Side-chain changes in an antibody Fv modelled against Str. FM013

The starting design was an antibody Fv of 229 residues, and the model could not settle on how it sat against its target, Str. FM013 from Penicillium. The target sequence may represent one domain of that protein.

Target: MTRVTRWSDKEVTVAVYFTSRGVRPKSVRCLLKRRGFDRSCDAIESKVALVLKQHAHLRGPKGPKRRWDWRTVDGWIDDLLGSPESVNTLINITFEDAEDVASFAAS

Starting design: VH: EVKLQESGGGLVQPGGSMKLSCVASGFTFSKYDMSWVRQSPEKGLEWVAEIDSKKDNYATHYAESVKGKFIISRDDSKSRLYLQMNSLRAEDTGIYYCVLGMDDGTENTYWGQGTSVTVSS VL: DIQLTQSPAFMAASPGEKVTITCSVSSSVSGLFLHWYQQKSETSPKPWIYGASKLASGVPVRFSGSGSGTSYSLTISSMEAEDAATYYCQQLLFDPPTFGGGTKLEIK

Co-folded model of the target and the binder:
Amino acid sequence: MTRVTRWSDKEVTVAVYFTSRGVRPKSVRCLLKRRGFDRSCDAIESKVALVLKQHAHLRGPKGPKRRWDWRTVDGWIDDLLGSPESVNTLINITFEDAEDVASFAAS
Amino acid sequence: EVKLQESGGGLVQPGGSMKLSCVASGFTFSKYDMSWVRQSPEKGLEWVAEIDSKKDNYATHYAESVKGKFIISRDDSKSRLYLQMNSLRAEDTGIYYCVLGMDDGTENTYWGQGTSVTVSS
Amino acid sequence: DIQLTQSPAFMAASPGEKVTITCSVSSSVSGLFLHWYQQKSETSPKPWIYGASKLASGVPVRFSGSGSGTSYSLTISSMEAEDAATYYCQQLLFDPPTFGGGTKLEIK
């Protein structure tokens, strides 16, 4: 068994982008599963925690409720994926989710 | 057939404590996340707390309004869900429901009949 | 927190009348995570419509759901007496999970 737990850049992107916007781990798991990635909520939370350990600046430095810096996250994702259009592709993923639900209801 | 039966509600004075219980049957309890949801005339339906399955290490999650006062727990060997409620206030008054499958995004969400909690002097 | 605003809060409809209940969401959500519950007096909420548009088992086909983004609706094509209930929308995309305030529907 080799590299079973390795995360692709696309998986990391989905987990970090949506977690930074407050999306629940269970919802992130669902979004990953729709893209063919099967990760537990624990794996998602652990991966996001590792990313934050390595890139602490993705979160705001202070305040009573420390929040993610969405502009920095989006730039980091663009660098990770090698394209400034990568964030826009993630927005279309949300639209595709709505279209898929409508398709299932019709069938 | 999935069955959820809450108990432990009643009248309690402000500042008091109460422990709710929910007995579950008809499914493998340890495989599923469990939630508490409450309902009051003033606030409607309000998610209160969630405890994850064994697979996700029983992680707990709380609404901000109850964080630090309520403790969700489970006993998989007895198929029971619990909610320890401390420092109770009038705004905690309501019907408390044990809920299976709230996060499923399908028709497989099950609610118990609820147990009534009244916080009154 | 994501606020869900249901409209109207209360309505009455005659048998056979078309009924539309709306749920406005403070931030865009995926319809996959938007659900409707029916609650009758003295009972717990019951799953009714899930994923914005799919009917739960046993729900009459006169019910339908639609919407996307920030605007969702539940429609009854022809009101029947047994449809009198309170209807709630719910979102599960963002923490914390939140519910709409409910729409109480009565029969005239």

All structures and outcomes here were computed, and none was checked in the laboratory. HC and LC mark the binder's heavy and light chains, each numbered sequentially, and residues without either label belong to the target. Each variant was compared with the parent, the best design up to that point.

LC Ser30Leu, in CDR-L1, gave a far better predicted binder. The Fv now took up a defined position, with the leucine lying against Phe18, Leu31, Asp100, Val101 and Phe104. This largely helical patch is mostly hydrophobic, and leucine probably anchored the loop by burying surface that a small, polar serine could not cover. The variant became the parent.

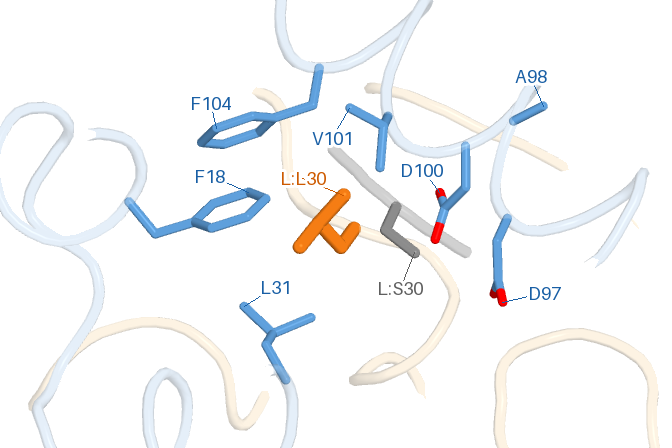
LC Ser30Leu, with the old side chain in gray, the new one in orange and target residues, including Phe18, Leu31, Val101 and Phe104, in blue. Here and below, any dashes link polar atoms that lie close in one sampled model; a bond that most other predictions lack is treated as absent in the text.

LC Ser28Pro, in the same loop, was strongly disfavored by the calculation. The serine had only grazed Ser103, Phe104 and Ser107, yet with proline the complex had no reliable arrangement. Proline restricts the backbone and lacks an amide hydrogen, so it may have distorted the loop carrying LC Leu30.

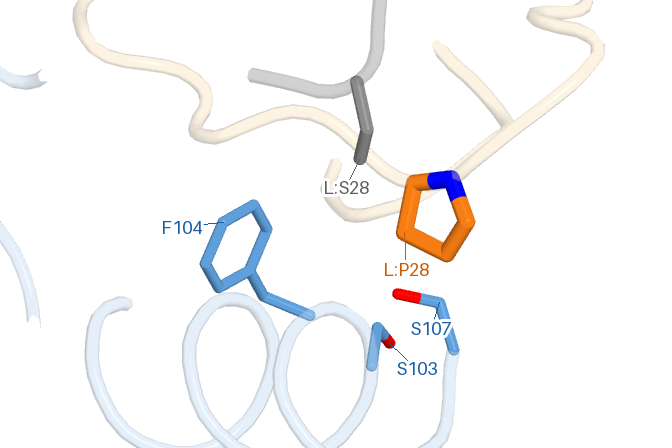
LC Ser28Pro beside Ser103, Phe104 and Ser107.

With HC Asp33Leu/LC Leu30Phe, predicted binding was reduced. The CDR-H1 aspartate had formed salt bridges with Lys26 and Arg29, whereas leucine merely rested against Lys26. Phenylalanine kept the partners of LC Leu30, although the backbone of LC Leu32 lost a hydrogen bond to Asp100. The missing charge is a plausible cause, but neither change was tested alone.

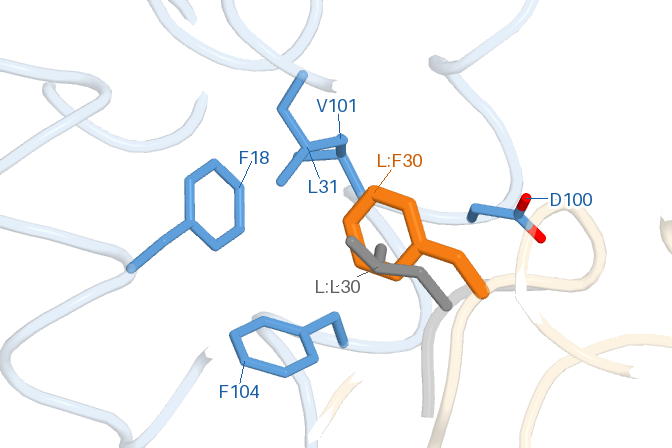
LC Leu30Phe among Phe18, Leu31, Asp100, Val101 and Phe104.

HC Asp52Tyr/LC Leu30Lys was much less likely to bind, by the model, which no longer placed the Fv with confidence. The variant removed a CDR-H2 salt bridge to Lys26 and put a charge where leucine had met the hydrophobic patch. Either could have been costly.

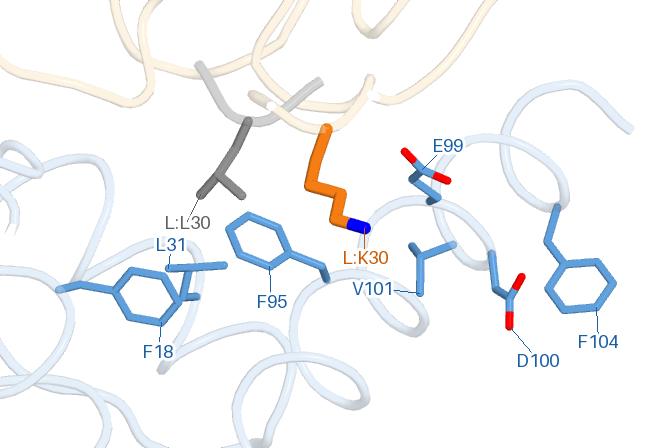
LC Leu30Lys with Phe18, Leu31, Asp100, Val101 and Phe104.

HC Lys55Gly left predicted binding essentially unchanged. This CDR-H2 lysine had paired with Asp38 and leaned on Ser40, while glycine made no lasting contact. The backbone of LC Leu93 also lost its hydrogen bond to Ser27. The lysine's salt bridge was apparently dispensable, as exposed ones often are, and the parent was kept.

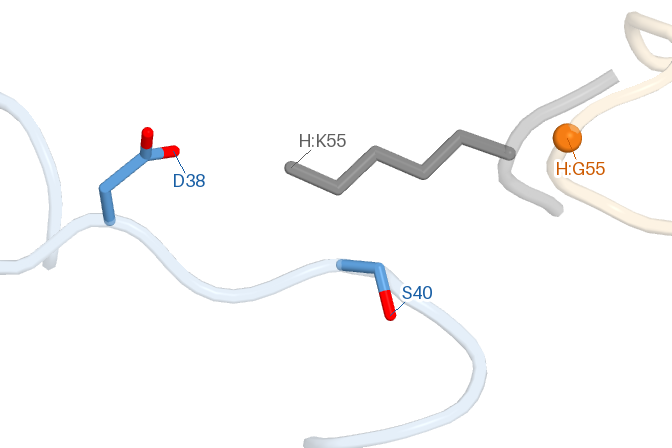
HC Lys55Gly near Asp38 and Ser40.

The calculation rated LC Leu30Tyr/Leu93Gln about level with the parent. The Fv shifted, and the tyrosine hydrogen-bonded to Tyr17 and packed against Phe18, Arg21 and Phe95. In CDR-L3, glutamine retained the leucine's contact with Val23 and its backbone bond to Arg24, but lost Phe104 and Ser27. CDR-L1 gave up backbone bonds to Asp100 while gaining packing on Phe95 and Val23. Gains and losses seem to have balanced, and neither change was adopted.

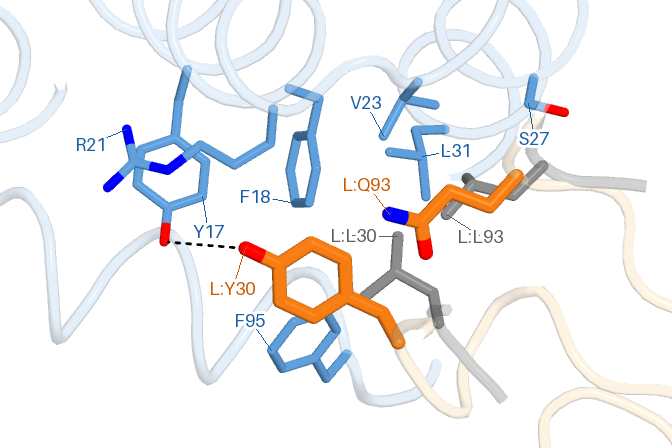
LC Leu30Tyr/Leu93Gln with Tyr17, Phe18, Arg21, Val23 and Phe95.

HC Glu50Asn/Asp56Tyr, both in CDR-H2, made no clear difference to predicted binding. Asparagine scarcely reached Lys26, with which glutamate had formed a salt bridge. The aspartate had paired with Arg29 and bonded to the backbone of Cys41 and Asp42. Tyrosine instead lay against Arg29 and Ser40 and hydrogen-bonded to Lys33 and Asp38. These new contacts may have offset the lost charges, but the parent stayed.

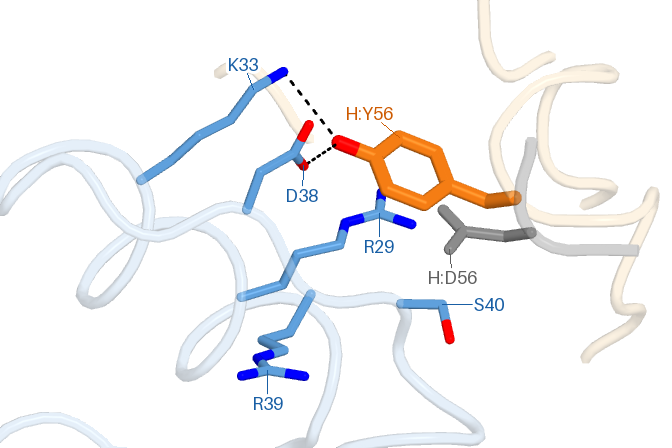
HC Asp56Tyr near Arg29, Lys33, Asp38 and Ser40, with the old binder laid onto the new pose.

LC Ser28Val was neither favored nor disfavored by the calculation. Valine packed against Phe104 and Ser107, which serine had just brushed, but LC Leu30 lost Phe18 and LC Leu93 lost its bond to Ser27. The extra packing brought no evident net benefit and was not kept.

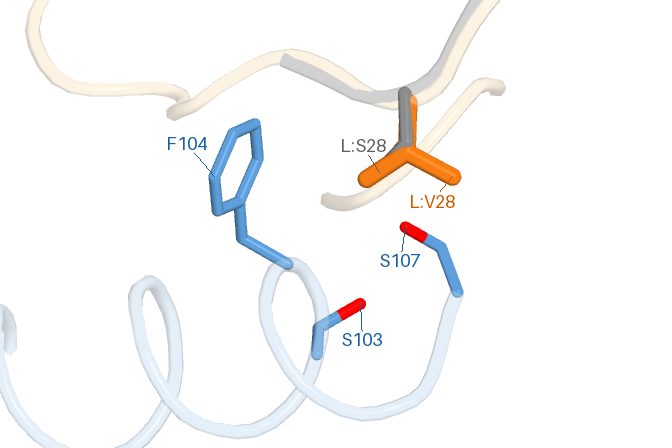
LC Ser28Val beside Ser103, Phe104 and Ser107.

HC Asp52Leu/LC Phe94His was a far poorer predicted binder. Leucine could not replace the salt bridge to Lys26. In CDR-L3, phenylalanine had covered Gly22, Val23 and Phe104, whereas the smaller, more polar histidine only skimmed Gly22 and Arg24. LC Leu30 also lost Phe18, Leu31 and Val101, so both charge pairing and hydrophobic packing probably suffered.

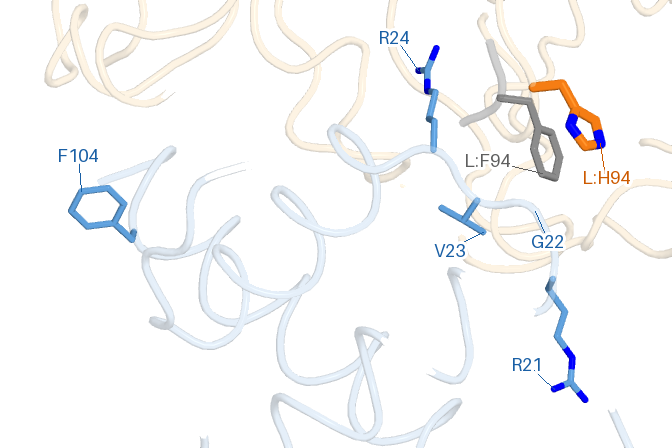
LC Phe94His with Gly22, Val23, Arg24 and Phe104.

With LC Leu93Thr/Phe94Tyr, predicted binding was improved. Threonine kept the backbone bond to Arg24 but gave up the leucine's contacts with Val23, Phe104 and Ser27. Tyrosine stayed on the loop residues Gly22 and Val23 while losing Phe104. LC Leu30 moved onto Val23 and away from Leu31 and Val101, and LC Pro97 gained Arg24, although LC Leu92 lost a backbone bond to it. The contacts do not readily explain the gain, and neither change can be credited alone. Both were carried forward in the new parent.

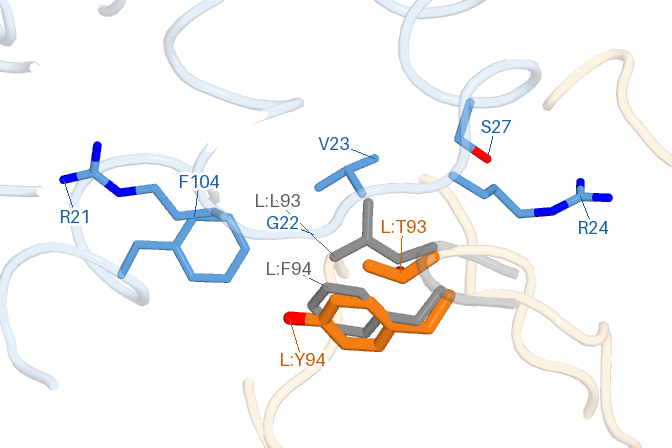
LC Leu93Thr/Phe94Tyr with Gly22, Val23, Arg24, Ser27 and Phe104.

HC Asp103Trp/LC Leu30Ala was heavily disfavored by the calculation. In CDR-H3, tryptophan still touched Lys26 but could not reproduce the aspartate's salt bridge to Arg24. Alanine held none of the leucine's contacts with Phe18, Val23, Asp100 and Phe104, presumably being too short. The two losses could not be weighed separately.

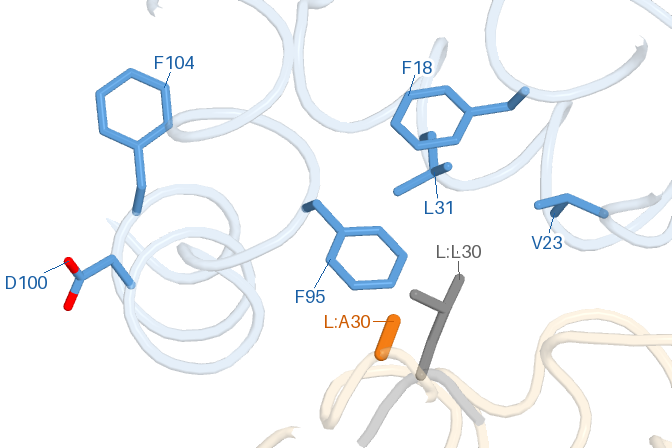
LC Leu30Ala facing Phe18, Val23, Asp100 and Phe104.

HC Asp52Gly/LC Leu30Phe was less likely to bind, by the model. Glycine lost the salt bridge to Lys26, while phenylalanine again kept the leucine's partners. HC Asp56 also came away from Cys41, and LC Tyr94 from Val23. Every replacement of HC Asp52 had accompanied a decline, which suggests that its charge mattered, though a second change was always present.

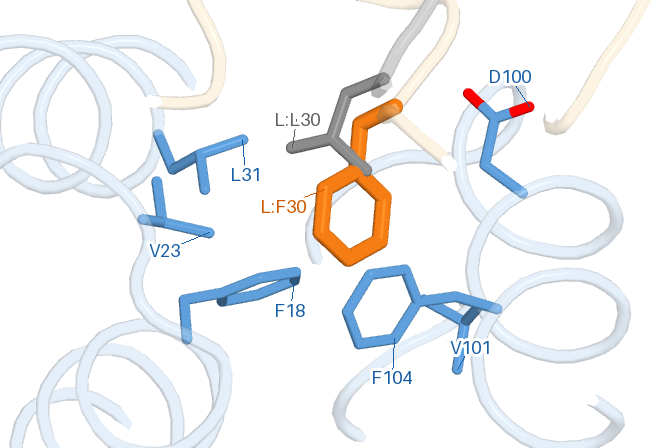
LC Leu30Phe among Phe18, Val23, Asp100 and Phe104.

For LC Ser28Thr/Leu32Tyr, both in CDR-L1, predicted binding stayed about the same. Threonine traded the serine's hydrogen bond to Ser103, present in this parent, for packing on Ser107. Tyrosine lay against Arg34 as leucine had. These looked like even exchanges, and the parent was retained.

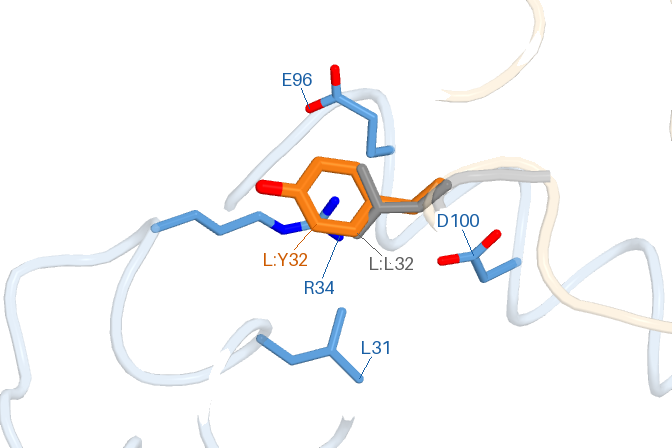
LC Leu32Tyr near Leu31, Arg34, Glu96 and Asp100.

HC Asp33Tyr/LC Thr93Ser gave a poorer predicted binder. Tyrosine packed on Lys26 in place of the salt bridges to Lys26 and Arg29, while serine preserved the backbone bond to Arg24. HC Asp103 and LC Pro97 lost their contacts with Arg24, and LC Leu30 lost Asp100. Weaker charge pairing may explain the decline, although the serine could have contributed.

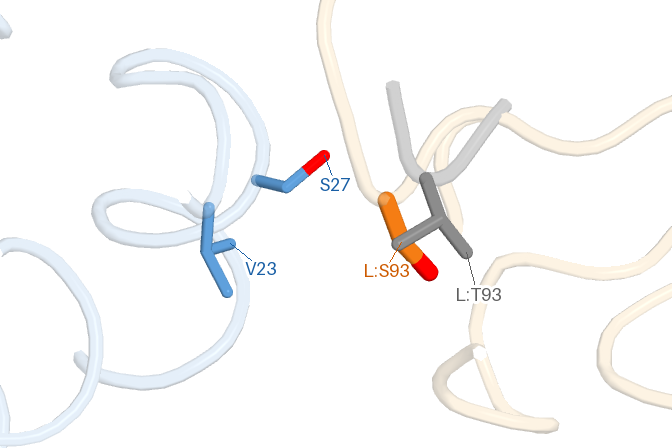
LC Thr93Ser beside Val23 and Ser27.

Predicted binding was reduced by HC Asp33Ser/LC Leu32Phe. Serine hardly reached Lys26, and phenylalanine preserved the packing on Arg34. HC Asp103 switched its salt bridge from Arg24 to the vacated Arg29, and LC Leu30 lost Val23. Aliphatic, aromatic and small polar replacements of HC Asp33 had all appeared in disfavored pairs, pointing to the carboxylate as the useful feature.

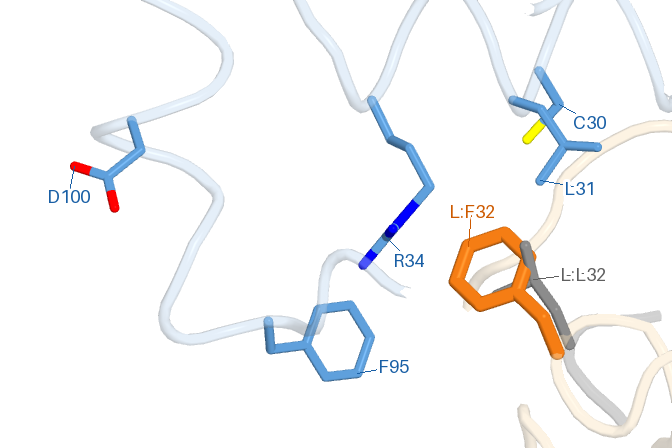
LC Leu32Phe near Cys30, Leu31, Arg34 and Asp100.

LC Thr93Glu was far less likely to bind, by the model. Threonine had bonded to Arg24 through its backbone, and with glutamate no dependable placement emerged. Leucine, glutamine and serine had all maintained that bond, so the charge was the likely problem, perhaps because it was partly buried near Val23 and Phe104. An acid evidently did not suit every position near an arginine.

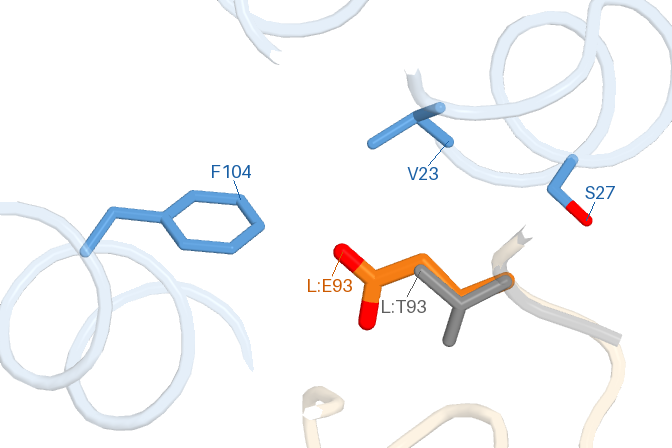
LC Thr93Glu near Val23, Ser27 and Phe104, with the variant laid onto the earlier design's pose.

LC Leu92Trp, in CDR-L3, greatly reduced predicted binding. Tryptophan kept the backbone bond to Ser27 and added packing on Arg24, and a few contacts appeared elsewhere. However, HC Asp33 lost its salt bridge to Arg29, HC Glu50 its packing on Lys26, and HC Lys55 its contact with Ser40. The bulky ring may have disturbed the seating of the heavy chain.

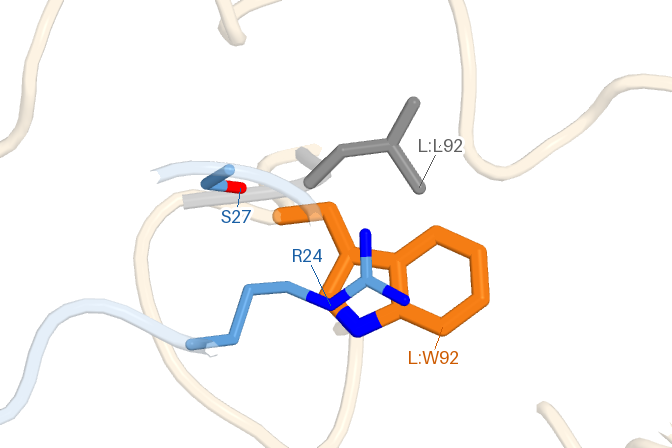
LC Leu92Trp beside Arg24 and Ser27.

The best design overall was LC Ser30Leu/Leu93Thr/Phe94Tyr, with the heavy chain unaltered. It was a far better predicted binder than the start and had a confidently modelled interface.

Final design: VH: EVKLQESGGGLVQPGGSMKLSCVASGFTFSKYDMSWVRQSPEKGLEWVAEIDSKKDNYATHYAESVKGKFIISRDDSKSRLYLQMNSLRAEDTGIYYCVLGMDDGTENTYWGQGTSVTVSS VL: DIQLTQSPAFMAASPGEKVTITCSVSSSVLGLFLHWYQQKSETSPKPWIYGASKLASGVPVRFSGSGSGTSYSLTISSMEAEDAATYYCQQLTYDPPTFGGGTKLEIK

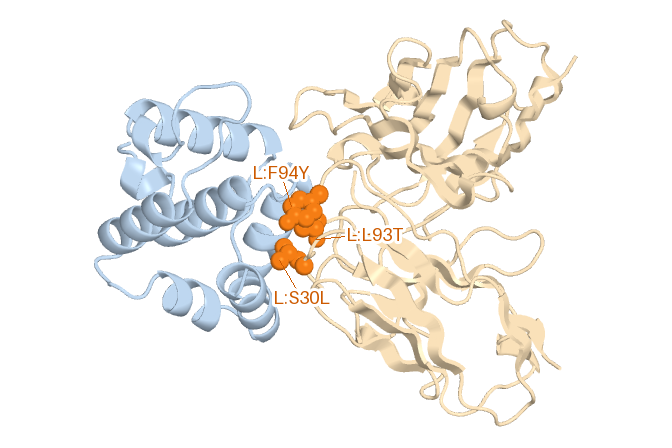
The final complex, with the target in pale blue, the binder in pale orange and the side chains that differ from the start as orange spheres.

Taken together, the predictions favored a binder that met a hydrophobic patch with its light chain and a basic patch mainly with its heavy chain. At Phe18, Val23 and Phe104 they favored a substantial nonpolar side chain from LC position 30, with leucine the best supported. At Arg24, Lys26 and Arg29 they favored acids, particularly HC Asp33 and Asp52, supported by HC Glu50, Asp56 and Asp103 and LC Asp95, though no acid was removed in isolation. Along Gly22 to Arg24, the preferred combination was an uncharged threonine at LC 93, bonding through its backbone, and an aromatic tyrosine at LC 94. HC 55 tolerated glycine, and LC 28 tolerated valine or threonine.

The clearest things to avoid were proline at LC 28, tryptophan at LC 92 and glutamate at LC 93. The calculations also disfavored a small side chain at LC 30 and, on the evidence of paired changes, lysine there, histidine at LC 94 and loss of the charge at HC 33, 52 or 103.